Substitutions in a minibinder against a bacterial cytochrome c

The target was a bacterial cytochrome c, a small electron-carrying heme protein. Its binding site was a largely hydrophobic patch formed by two helical stretches and a neighboring loop.

Target sequence: MTMISRVGLFVILNLHAVAHAQSSGPAPDAGAGKRRAAVCFACHNANGVAVIPGVPNLAGQRSEYLESALRAYRDGQGRQNVIMNSMAKPLSDSDIVNIAAYFSVQQR

Starting sequence of the 90-residue binder: SEIVIPVGPKLSEKTREALNALVEIVLEDLEKTPEEEKEKGAEIIAKALRNIFRYRLPKSKEADYEKFLRELLEAVKNGEPLPKLKIVEQ

Predicted complex (target, then binder):
Amino acid sequence: MTMISRVGLFVILNLHAVAHAQSSGPAPDAGAGKRRAAVCFACHNANGVAVIPGVPNLAGQRSEYLESALRAYRDGQGRQNVIMNSMAKPLSDSDIVNIAAYFSVQQR
Amino acid sequence: SEIVIPVGPKLSEKTREALNALVEIVLEDLEKTPEEEKEKGAEIIAKALRNIFRYRLPKSKEADYEKFLRELLEAVKNGEPLPKLKIVEQ
């Protein structure tokens, strides 16, 4: 009769799996990207297809390009736009990866 | 010092929340802007916000957001606390 031992082992293993999932690194997560990008929707729309003049489409751009652009705005390196610099400034590296993943899979 | 703009159900909750967050973020950054750059920064922000509000908010709300933008520019010029804007569900 080892049911208690097997249940205890299952709980311990599941706790470790949950902890690992909670502490996962910078792997792209488009769902988290969508949630973090909510403020971007004011100008770029939720689907990344902008309608405001002068605002670029983000939908379907390569994630590497979007990451580079967001880092440039955040760090003030080679991209100067007061609004985009302000929007990018609070983004963590993980935020940038996730937002880029989200918009890169949007279709126009 | 707080302009409240009630909007109807045609403006989605996500758009309303995004506009409120946008305003909060750019105003917070303007607060931290060096004094010698604050007026120019406010002018750029006001022009950008005006363009966004024109496309996102009903035309009937133009007087409300224009009032906010005027108060923003005046507050920066006079060294006063910045106004707040809240777009709320009617």

On the binder's first helix, A18, A21, L22 and I25 covered target V39, A42 and M87, while D29 met target S86 and K89. Its second helix ran from target V82 and I83, past C43, to the loop carrying N45, I52 and P53. All structures and binding effects came from computation, and none was measured. Each mutant was built on the running best, initially the starting design, and compared with it.

The first mutant, A18M, lengthened a binder alanine that rested on target A42. Predicted binding was reduced. The model gave no reliable pose, so crowding by the methionine was only a possible explanation.

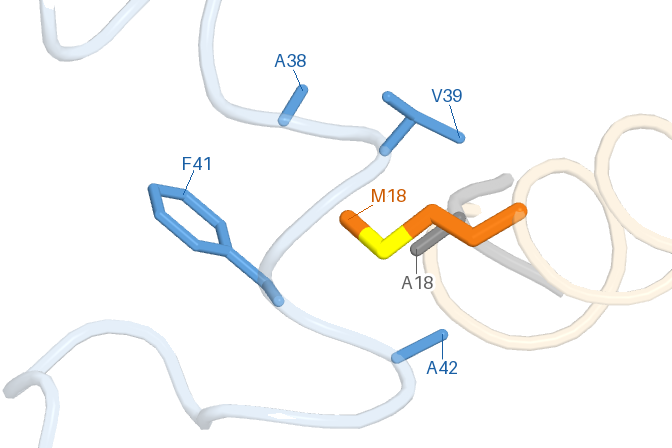
A18M is shown near target A38, V39, F41 and A42, with the old side chain gray, the new one orange and target residues blue. Throughout, dashed lines are the polar contacts of just the one model drawn; the text counts only contacts that most of the models share.

I45L/R56W changed an isoleucine lying against target V82 and an arginine that hydrogen-bonded to target N45 and the backbone of A42. By the model, this mutant was less likely to bind. Its placement was uncertain, and although tryptophan probably could not reproduce the arginine's bonds, either substitution could have contributed.

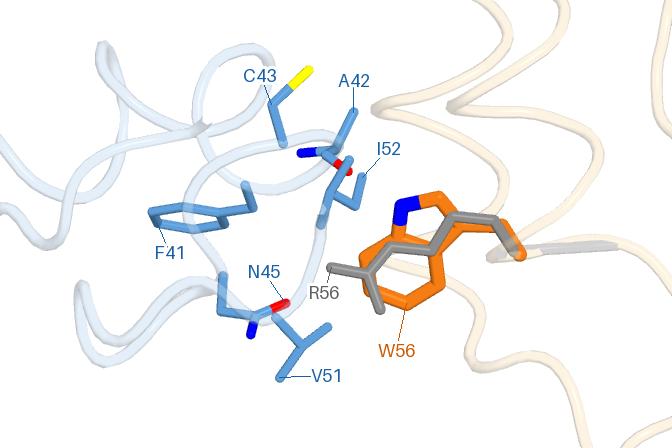
R56W is overlaid on the earlier design's pose, near target A42, C43 and N45.

R56Y exchanged only that hydrogen-bonding arginine, this time for tyrosine. Predicted binding fell, and no dependable pose emerged. A rigid ring with one hydroxyl was probably a poor replacement for a flexible side chain able to donate hydrogen bonds to both target A42 and N45.

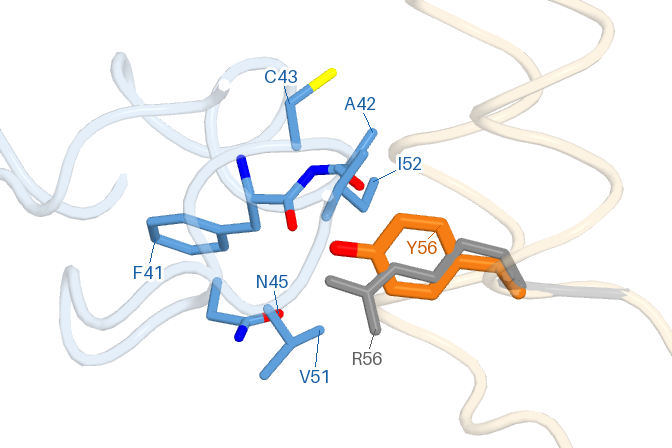
R56Y is laid onto the earlier pose beside target F41, A42 and N45.

D29L/R56F put phenylalanine in the arginine's place and also replaced an aspartate that hydrogen-bonded to target S86 and formed a salt bridge with target K89. The pair reduced predicted binding. The new contacts could not be read reliably, but neither new side chain could make such bonds, so the binder had plausibly lost polar anchors at both ends of the site.

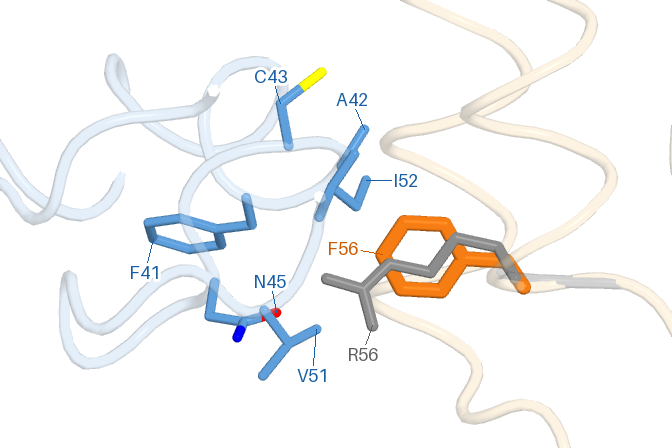
R56F is superposed on the earlier pose, with target A42, N45 and V51 nearby.

L22W enlarged a leucine that sat against target M87. The model judged binding less likely and did not settle on an arrangement. The indole may have been too bulky for a position in the middle of the interface.

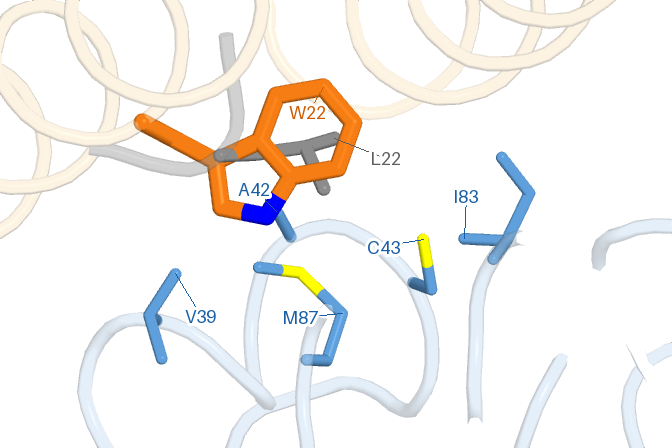
L22W is shown among target V39, A42, C43, I83 and M87.

A18T returned to the alanine on target A42 with a smaller addition than methionine. Predicted binding was reduced, with no trustworthy pose. Threonine branches close to the backbone and suits a helix less well than alanine, and either property could have mattered.

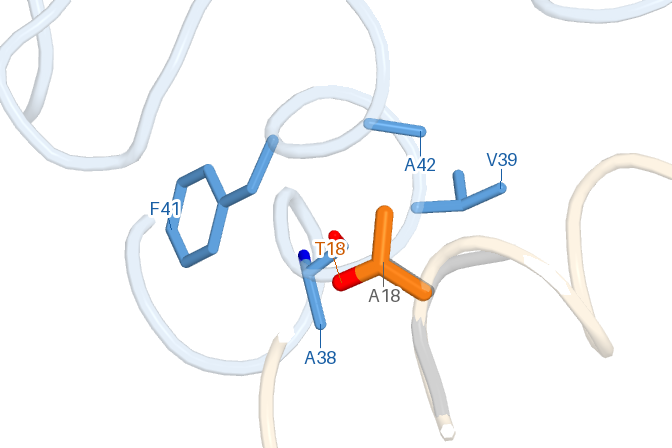
A18T is overlaid on the earlier pose near target A38, V39, F41 and A42.

V26A trimmed a valine that only grazed target I83, S86 and M87. The mutant was less likely to bind, by the model, and its position remained unclear. Such light contacts did not explain the loss, though the valine might have supported neighboring binder side chains.

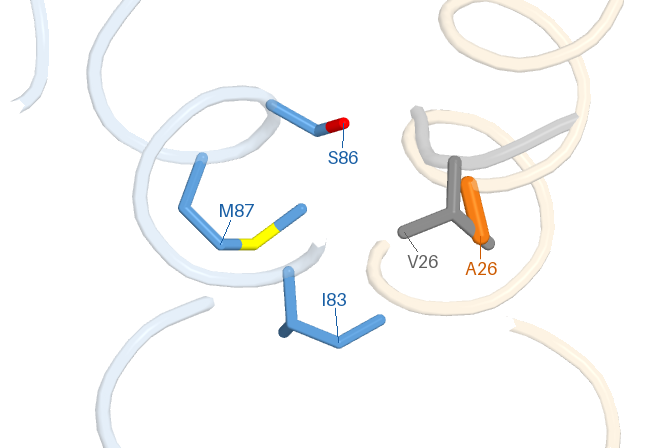
V26A is placed on the earlier pose opposite target I83, S86 and M87.

A21L/R56L put leucines in place of the alanine on target V39 and the arginine bonded to target A42 and N45. Predicted binding declined. Without a secure pose, possible crowding at binder position 21 could not be separated from loss of the arginine.

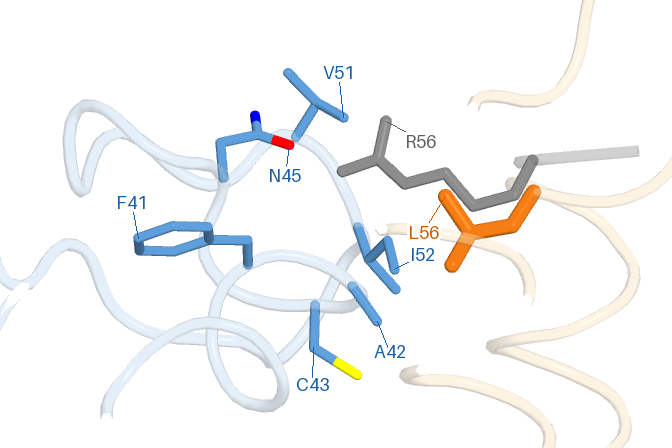
R56L is shown beside target A42, C43 and N45.

L19F/R56A enlarged a leucine that brushed target A42 and cut the same arginine back to a methyl group. Binding became less likely in the model, which offered no firm geometry. Alanine was unlikely to clash, so missing hydrogen bonds were a reasonable suspicion, although the phenylalanine could also have hurt.

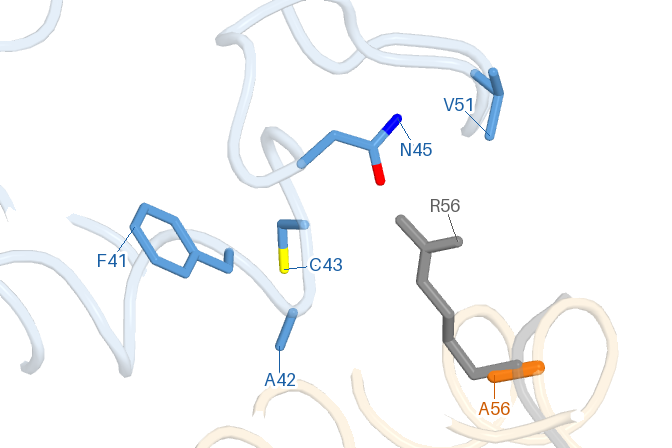
R56A is laid onto the earlier pose near target F41, A42 and N45.

L19M/R56I tried methionine and isoleucine at those two positions beside target A42. Predicted binding was again reduced, and the contacts were unresolved. Every mutant lacking binder R56 had fared worse, which suggested a need for its polar tip, though only R56Y tested that position alone.

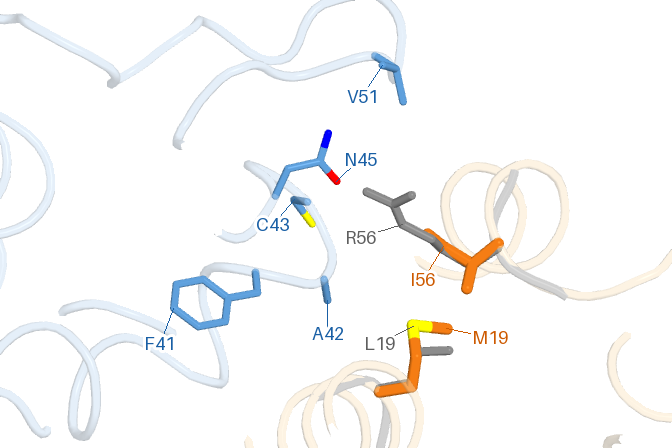
L19M and R56I are superposed on the earlier pose beside target F41, A42, C43 and N45.

A18L/I25V enlarged the alanine on target A42 and shortened an isoleucine spanning target V39 and M87. The model rated this mutant less likely to bind and could not place it with confidence. Excess bulk at one position, lost hydrophobic contact at the other, or both could have been responsible.

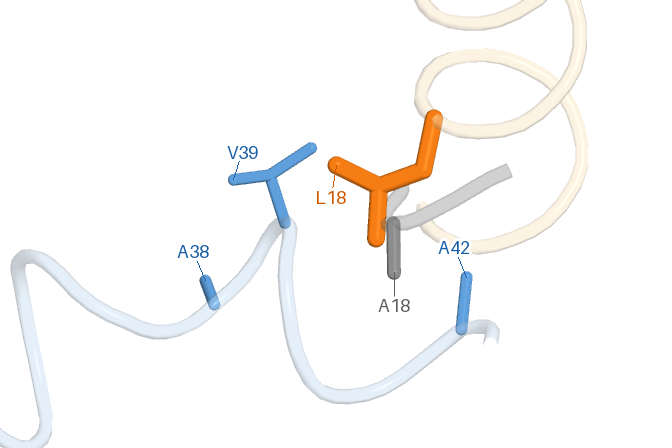
A18L is shown with target A38, V39 and A42.

K14E/I44Y reversed the charge of a lysine with no consistent target contact and replaced an isoleucine resting on target V82. Predicted binding was greatly improved, and this mutant became the running best. Binder E14 now lay against target F41, and Y44 kept the contact with target V82. Binder A18 also reached target V39, and binder L22 reached target A42, suggesting that the first helix sat more snugly. The glutamate's methylenes could rest on the phenyl ring, and tyrosine offered the valine a broad face, but neither substitution was tested alone.

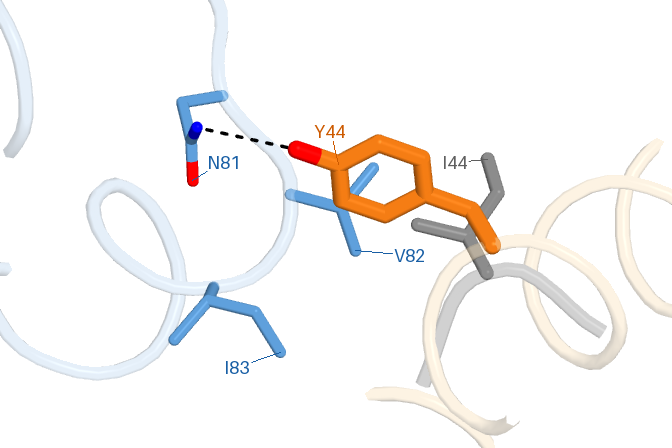
I44Y is shown beside target N81, V82 and I83.

On that background, T15M replaced a threonine that made no persistent contact with the target. By the model, the mutant was far more likely to bind, and the substitution was carried forward. Binder M15 settled against target A42, while binder A18 lost its contact with target V39. The longer, flexible, nonpolar side chain probably helped bury a small hydrophobic surface that threonine could not reach.

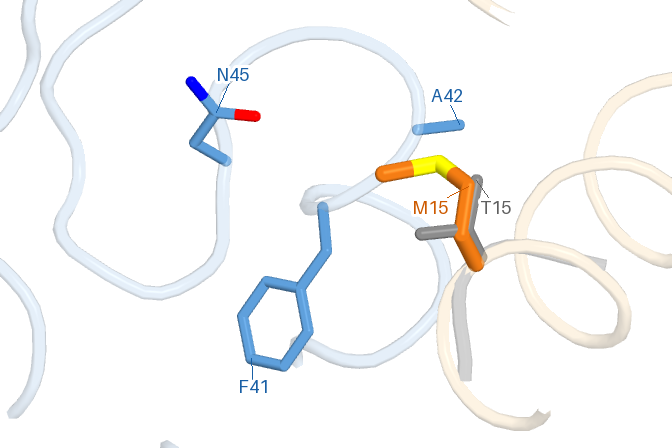
T15M is shown near target F41, A42 and N45.

V26F put an aromatic ring in place of the valine that skimmed target I83, S86 and M87. Predicted binding was sharply reduced. Binder F26 did pack against target I83 and M87, and binder L22 gained target V39. On the binder's second helix, however, Y44 lost a hydrogen bond to target N81, I45 left target V82, and I52 left the target's own I52. The ring seemed to have wedged that helix away. With alanine also unfavorable earlier, the position appeared to prefer a medium size.

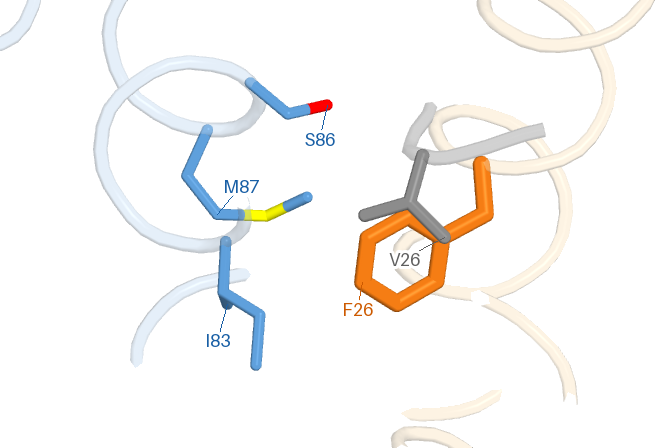
V26F is shown opposite target I83, S86 and M87.

N51I replaced an asparagine in glancing contact with target I52 and P53. Predicted binding improved, and the substitution joined the running best. Binder I51 only brushed target I52, so the contacts did not explain the gain. A nonpolar residue may have suited this hydrophobic edge, or isoleucine may have supported the helix better than asparagine.

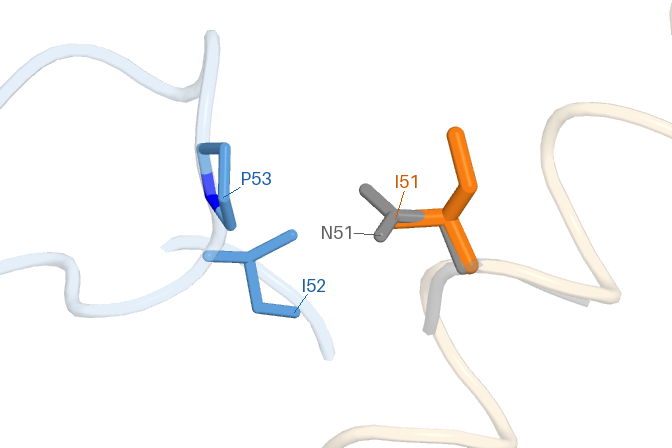
N51I is shown beside target I52 and P53.

M15Y/A18M altered the methionine on target A42 and the alanine that by then touched both target F41 and A42. The model made this mutant far less likely to bind. Binder M18 kept both contacts, but Y15 left target A42 and merely grazed F41 and N45. Binder E14 also lost target F41, and binder L22 lost target A42. The added bulk probably displaced the first helix, consistent with the earlier A18M result, though each substitution's share was unknown.

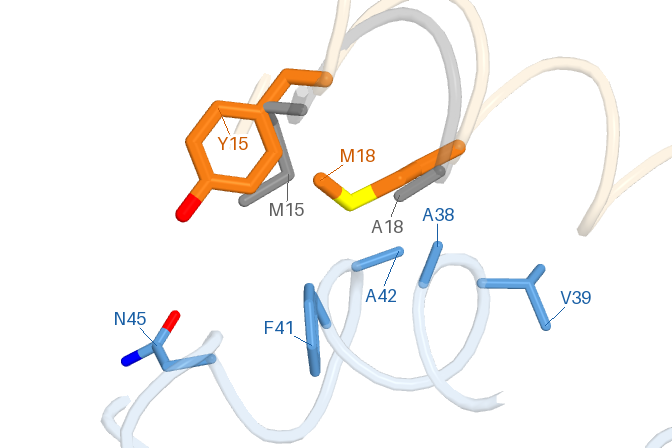
M15Y and A18M are shown with target A38, V39, F41, A42 and N45.

The best design overall carried K14E/T15M/I44Y/N51I, with a confidently modelled interface and predicted binding greatly improved over the start.

Its sequence was: SEIVIPVGPKLSEEMREALNALVEIVLEDLEKTPEEEKEKGAEYIAKALRIIFRYRLPKSKEADYEKFLRELLEAVKNGEPLPKLKIVEQ

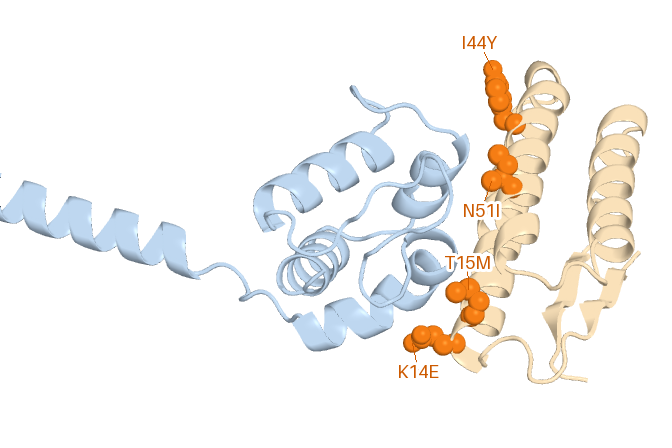
The whole final complex is shown with the target pale blue, the binder pale orange and side chains that differ from the start as orange spheres.

For this target, the predictions favored a closely fitted hydrophobic face between two polar anchors. Binder R56 supplied hydrogen bonds to target A42 and N45, and binder D29 paired with target S86 and K89, with firmer evidence for the arginine. On the first helix, the favored design placed flexible M15, small A18 and A21, and aliphatic L19, L22 and I25 over target V39, A42 and M87. On the second, I45 and A48 covered target V82 and I83, while I52 and Y55 met target C43, I52 and P53, with nonpolar binder I51 alongside. Binder E14 on target F41 and aromatic Y44 on target V82 were favored as a pair. The predictions argued against replacing the arginine with aromatic or aliphatic residues, enlarging binder A18 or L22, and making binder V26 much smaller or larger, even where extra bulk brought new contacts.